# Tuning a minibinder against a YchJ-like domain

The starting design was a 74-residue helical minibinder facing a YchJ-like middle NTF2-like domain-containing protein from Shewanella. All structures and binding effects described here came from prediction, with no laboratory testing.

Target: MTTDLPTLCPCGQINHNTAALYNDCCAPYHRADSLPQTPEQLMRSRYSAFVTKQHSYLIQTHHADHLNGLTTALLAENDETQWLSLQIISSKRQENTGEVCFQAWYRDTDDIDAIHECSQFVLENDKWFYTHGEMKEAVYPKRNEACVCNSGKKYKQCCLK

Starting binder: MRLSRAKRLLIRLLEREYKELKRKGKSSEAERVKELIKVVRKESPRVIKAALRYARFQGAESYPEAILEVLKRR

Co-folded model of the target and the binder:
Amino acid sequence: MTTDLPTLCPCGQINHNTAALYNDCCAPYHRADSLPQTPEQLMRSRYSAFVTKQHSYLIQTHHADHLNGLTTALLAENDETQWLSLQIISSKRQENTGEVCFQAWYRDTDDIDAIHECSQFVLENDKWFYTHGEMKEAVYPKRNEACVCNSGKKYKQCCLK
Amino acid sequence: MRLSRAKRLLIRLLEREYKELKRKGKSSEAERVKELIKVVRKESPRVIKAALRYARFQGAESYPEAILEVLKRR
């Protein structure tokens, strides 16, 4: 089922200590009003597209040589993921290539887990594309650290419970 | 019949990967994917859902790798 578009950007971008609005953060990329200028901006916009189910954007920003038959229909089918937050670990750019390491958190029934990946990006014809990535083991918050759901609660009193 | 929606979707994605490998002449890799489909049919729903989430993020070429990686971490 299609969800309503969020007020706050799902990517978690903070500007001057204020959470970014979707309409001022990732929405311009999804509407093709502007292009991501860095690998991190592209990664954030792709995560937001997973949350907002903007599957055409995901196909368009995935390098064609790496799609291997992925389609908007396949992305839409049975997509019930309950995304919680995006945690950017590091981002690097060297001319026309980039790497962004992140954990994308989701809820699975009573548990949380993450896609932990170092994703590779290339700049071609002034557009950044995702190519591929290396999966890594999730690094969970400690019991007394802030929960990844952005509730403002400690992990032990929120998603760990 | 009786396969979960998640399993059916992952099997379809693996079948697409199988066909692509066959088209590229990579027959031994294609047969490994065919065997992996059998594993998917028997695997727990939790593992399958995890693999599917990774596959949607990385694209179809990563589905066998995603399944193997999730299985390694059990």

The binder's third helix lay across the site, with F57 among the target's M43, F50, W83, F102, A104 and I115. From the first helix, R12 formed a salt bridge with target E77, while the fourth helix rested against target M135, K136 and E137.

Each variant was built on the best design so far, called the reference. Mutations always refer to binder residues.

## F57I and R73I

With F57I and R73I, the binder likely ranked below the reference. F57 had occupied a hydrophobic pocket, and R73 had hydrogen-bonded to the backbone of target K136. Isoleucine may underfill that pocket, but the variant's pose was uncertain and neither mutation was tested alone.

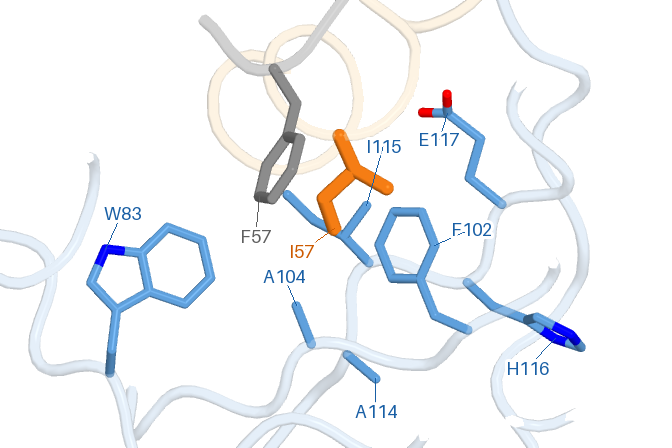
F57I near target W83, F102 and I115, with the old side chain gray, the new one orange and target residues blue. Only one of the repeated predictions is pictured each time, with dashes for its possible hydrogen bonds; the description keeps to bonds found in a majority of the models.

## E61N

E61N preserved predicted binding. The loop glutamate had hydrogen-bonded to target H66, whereas asparagine found no consistent partner, suggesting that the bond was dispensable.

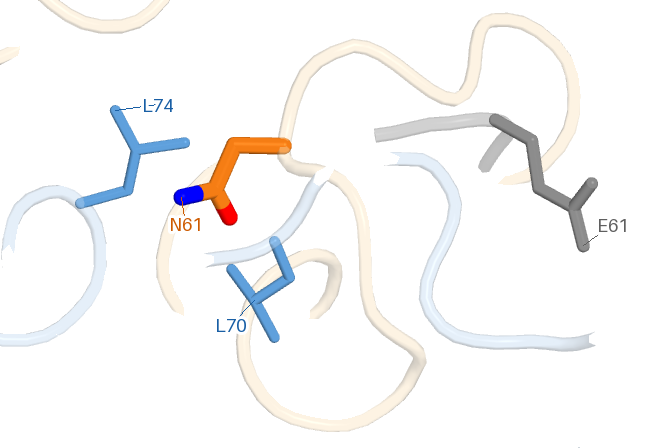
E61N with target L70 and L74.

## R5K and R53F

Together, R5K and R53F reduced predicted affinity. R5 had only grazed the target, while R53 had leaned against target T81 and Y106. Phenylalanine lacks arginine's flexibility and polar tip, but no reliable pose emerged to show which mutation mattered.

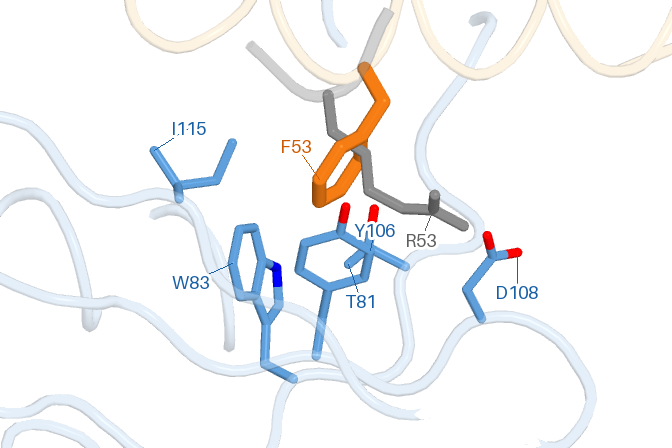
R53F with target T81, W83 and Y106.

## A50L

Versus the reference, A50L was expected to bind about equally well. The alanine had just brushed target Y106, and the placement of the bulkier leucine was unresolved.

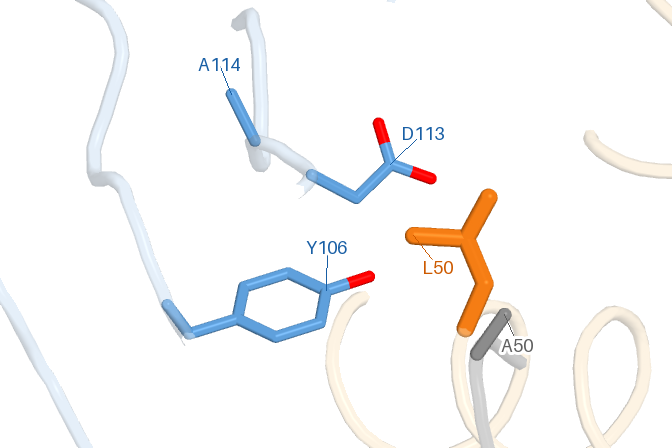
A50L with target Y106, D113 and A114.

## Y54H

Y54H was roughly binding-neutral in the model. Tyrosine had covered target I115 and M135. Histidine is smaller and more polar, but without a dependable pose its tolerance went unexplained.

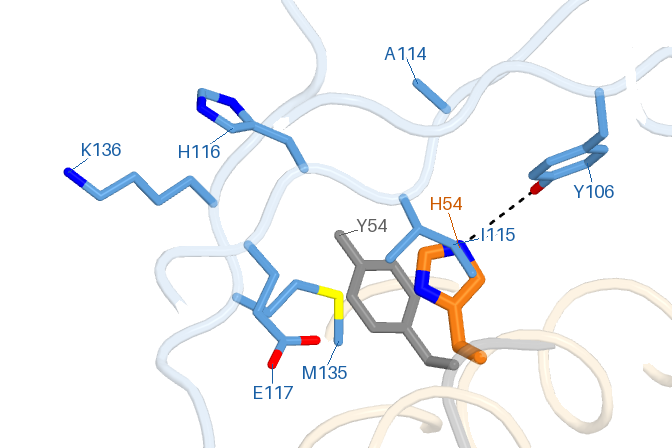
Y54H with target I115, E117 and M135.

## L13F and R46N

For L13F with R46N, the computed call was worse. Binder L13 and R46 had lightly touched target L74 and D108, respectively. Added bulk or lost attraction to the aspartate could have been responsible, though the structure was too uncertain to tell.

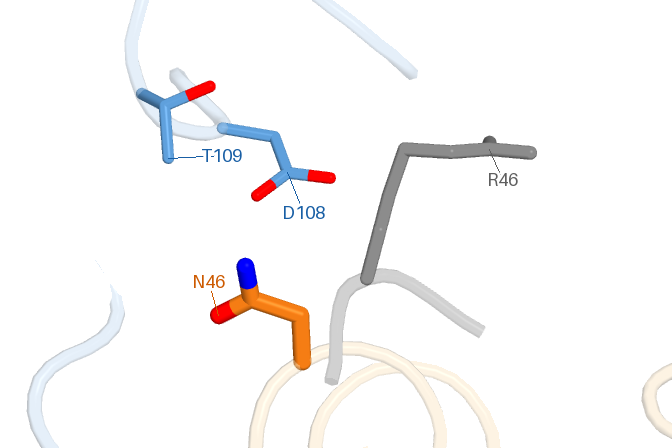
R46N with target D108 and T109.

## R53Y and Y63M

With R53Y and Y63M, the binder likely ranked below the reference, and its pose was unclear. Y63 had only skimmed target L70. An aromatic replacement for R53, beside target T81 and Y106, had again accompanied a loss, though again alongside another mutation.

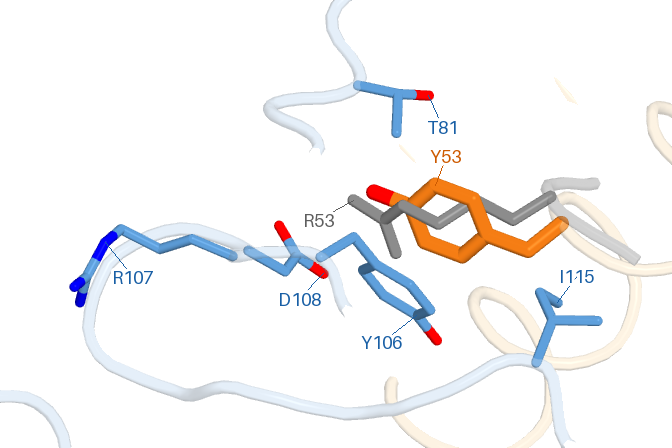
R53Y with target T81, Y106 and D108.

## E17K, R56K and R73L

E17K, R56K and R73L together left predicted binding about the same. K17 lost the hydrogen bond to target N68. K56 bonded to the backbone of target L75 and E77, where arginine had used E77 and N78. L73 stayed against target K136 and E137 without arginine's hydrogen bond.

Binder F57 also gained a backbone bond to target Y130 while leaving M43, so gains and losses may have offset each other.

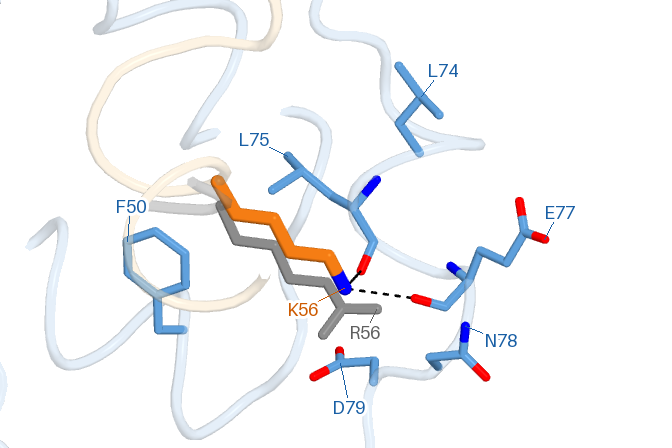
R56K with target L75, E77 and N78.

## Y54T and R56I

The Y54T and R56I pair was predicted to be affinity-neutral. T54 kept target M135 but lost I115, and I56 rested on target N78 without arginine's hydrogen bonds. New contacts elsewhere, binder R5 with target E77 and the Q58 backbone with target Y130, may have compensated.

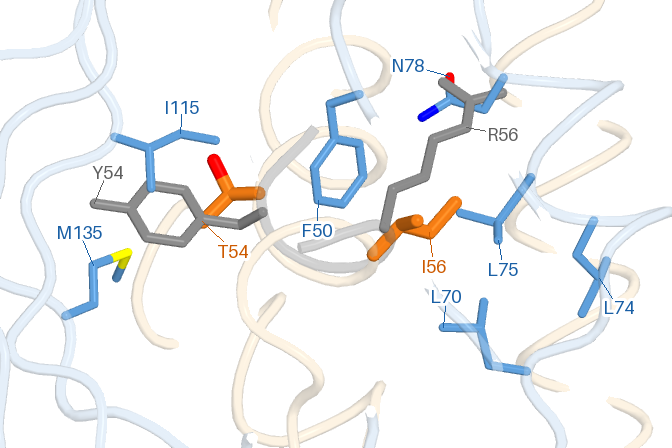
R56I and Y54T with target L75, N78, I115 and M135.

## L9R and Q58K

Versus the reference, L9R with Q58K was expected to bind worse. L9 had lain against target E77, and Q58 had hydrogen-bonded to target E117 and the G133 backbone. Both new positive charges looked complementary to those glutamates, yet no trustworthy pose resulted, leaving the cause open.

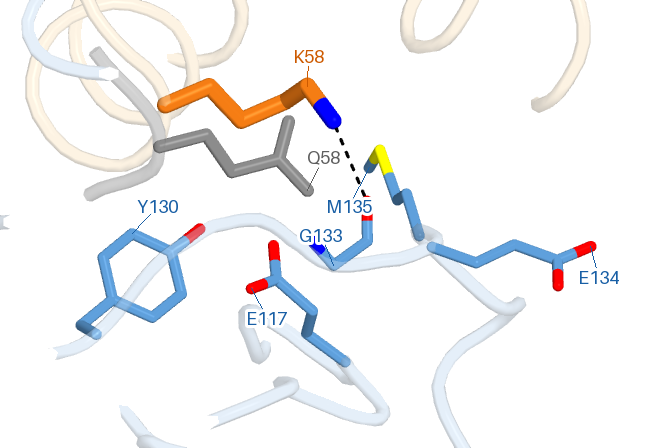
Q58K with target E117, Y130 and G133.

## R73M

R73M was binding-neutral in the model. Methionine gave up the backbone hydrogen bond to target K136, but lay along M135, K136 and E137. Nonpolar contact apparently served as well as arginine here.

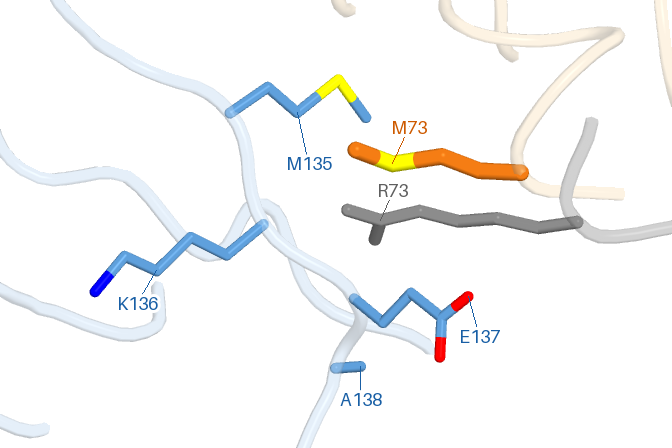
R73M with target M135, K136 and E137.

## L13F, Q58E and E65R

For L13F, Q58E and E65R, the computed call was worse. L13 and E65 had been marginal contacts for target L74 and M135. Q58E would bring a negative charge near target E117, a plausible repulsion, but the pose was unresolved and L13F had also appeared in an earlier loss.

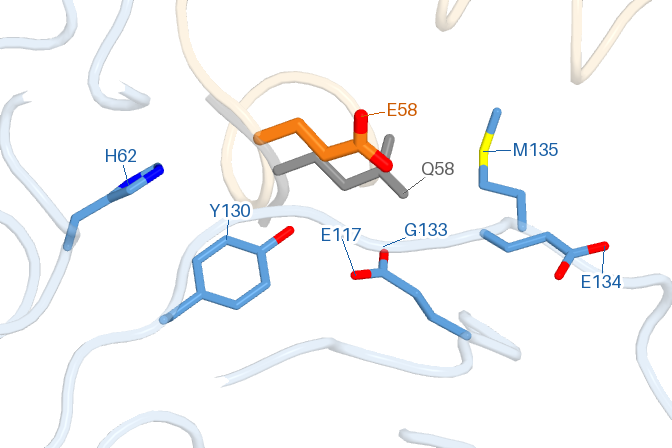
Q58E with target H62, E117 and G133.

## R5E, Y54Q and Q58A

With R5E, Y54Q and Q58A, the binder likely ranked alongside the reference. E5 stayed peripheral, and Q54 retained contact with target I115 and M135. A58 lost glutamine's bonds to target E117 and G133, while its backbone bonded to Y130. The glutamine side chain at 58 therefore seemed unnecessary.

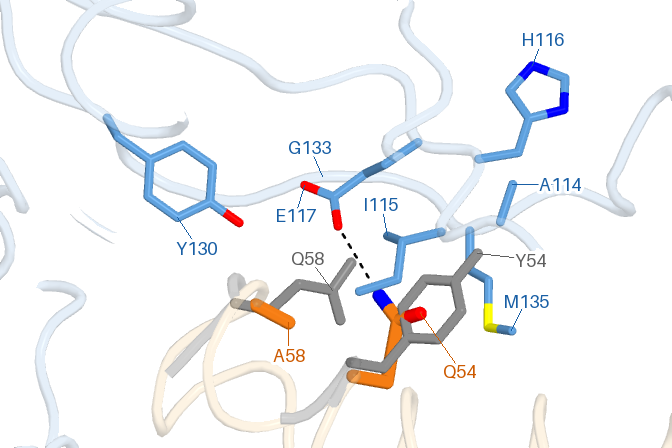
Q58A and Y54Q with target I115, E117, Y130 and M135.

## R5M and F57H

R5M with F57H diminished predicted binding. R5 had been at the fringe, whereas F57H would put a smaller, polar ring in the hydrophobic pocket. That made F57H the likelier cause, although no firm pose supported the inference.

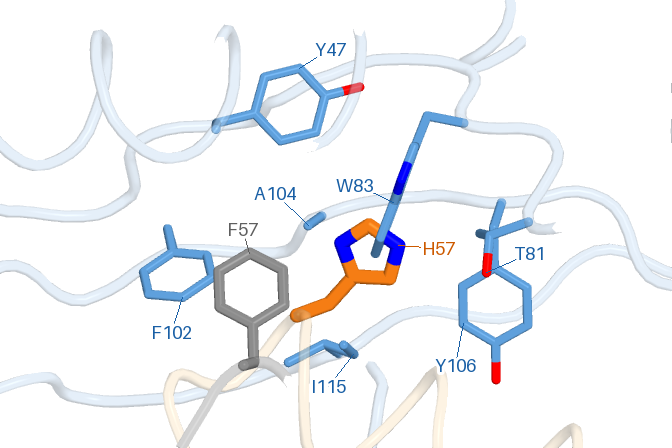
F57H with target W83, F102, A104 and I115.

## Q58G

Q58G enhanced predicted affinity and became the reference. The glutamine's bonds to target E117 and G133 disappeared, but the backbones of binder G58 and G59 both bonded to target Y130. Binder Y54 and R56 also gained bonds to the backbone of target M135 and L74, respectively.

Alanine had reached Y130 too, in a variant that showed no improvement. Glycine's small size and flexibility may have let the loop and neighboring helix settle more fully.

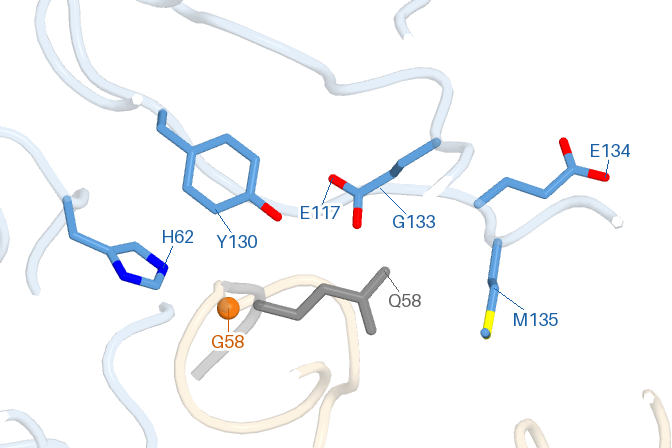
Q58G with target E117, Y130 and G133.

## F57W and E61R

Versus the new reference, F57W with E61R was expected to bind far better, and both were kept. Tryptophan retained phenylalanine's pocket contacts and added a hydrogen bond to target E117. R61 kept the backbone bond to target N68 that E61 now made.

Binder Y54 traded its bond to target M135 for one to E117, Y63 bonded to the target N68 backbone, and V70 met target M135. The bonds from R56 to target N78 and G58 to target Y130 were lost. Fuller occupation of the pocket is a plausible explanation, though the arginine's contribution was not separated.

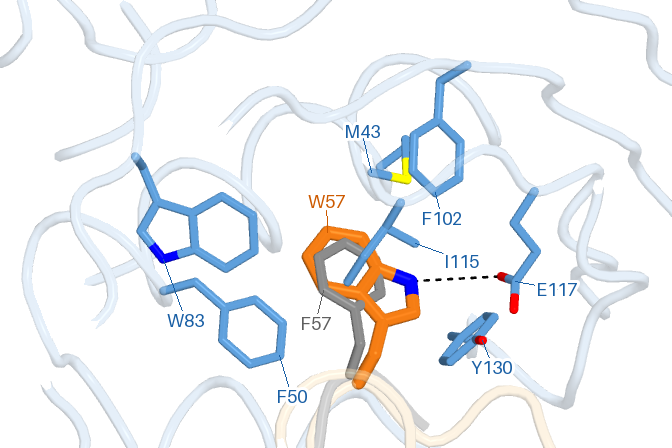
F57W with target M43, F50, W83, F102 and E117.

## E69K and R73Y

E69K with R73Y was a gain for modelled binding and was carried forward. E69 had hardly reached target M135, whereas lysine lay against it and bonded to the G133 backbone. Y73 gave up arginine's backbone bond, by then to target M135, but covered M135, K136 and E137.

Methionine had reached the same residues without benefit in an earlier design, so the gain may have come from the broad ring, the lysine or both.

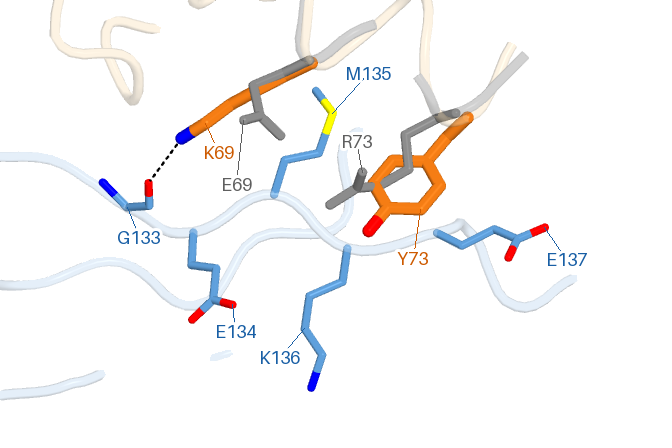
R73Y and E69K with target G133, M135, K136 and E137.

## L9I, K49E and R56F

For L9I, K49E and R56F, the computed call was better, and all were kept. I9 held on to target E77 but lost L74, while E49 lost lysine's faint contact with target E80. F56 exchanged arginine's backbone bonds and salt bridge with target D79 for a seat among target L70, L74, L75 and N78. Binder R5 gained a bond to the target E77 backbone, and L52 met target N78.

An aromatic ring may suit this leucine-rich patch better than the lysine or isoleucine tried earlier, though R56F was never isolated.

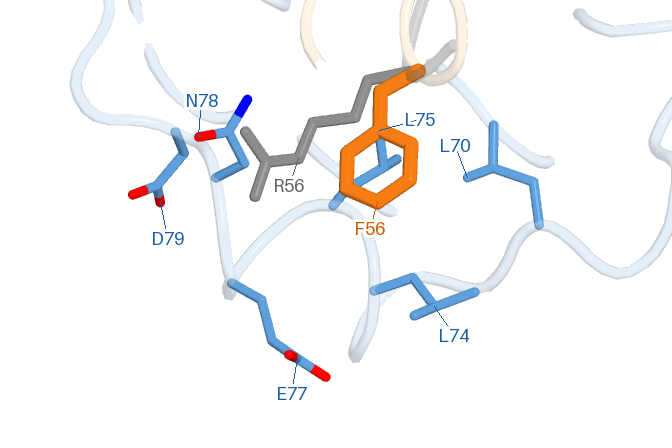
R56F with target L70, L74, L75 and N78.

## What this target wants from a binder

The best design combined L9I, K49E, R56F, F57W, Q58G, E61R, E69K and R73Y. It was predicted to bind far better than the start, with a confidently modelled interface.

Final binder: MRLSRAKRILIRLLEREYKELKRKGKSSEAERVKELIKVVRKESPRVIEAALRYAFWGGARSYPEAILKVLKYR

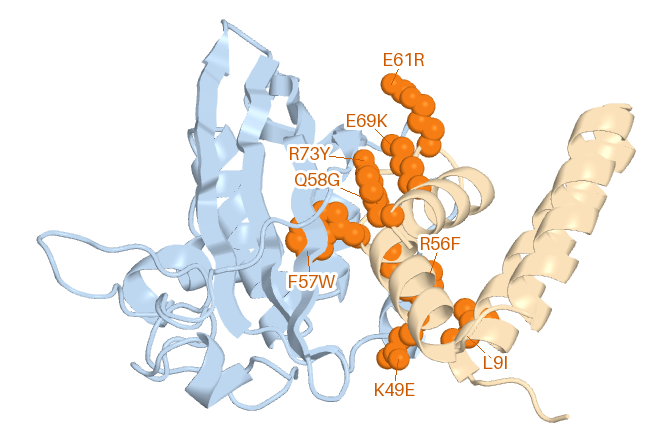
The final complex, with the target pale blue, the binder pale orange and mutated side chains as orange spheres.

The predictions favored a large aromatic at binder position 57, in the pocket around target F50, W83 and F102. W57's bond to target E117 was absent from the final model, so its bulk may matter more. They also favored phenylalanine at 56 against the target's leucines, glycine at 58 in the loop beside target Y130, and K69 with Y73 along the target's G133–E137 stretch. Position 54 was comparatively tolerant.

Arginines supplied many of the final polar contacts: binder R12, R46 and R74 formed salt bridges with target E77, D108 and D113, respectively. Binder R53 hydrogen-bonded to target T81 and Y106, and R61 to target H132.

The predictions argued against smaller residues at 57, charges at 58, aromatics at 53 and phenylalanine at 13. Each warning is tentative, because it came from combined mutations with uncertain poses.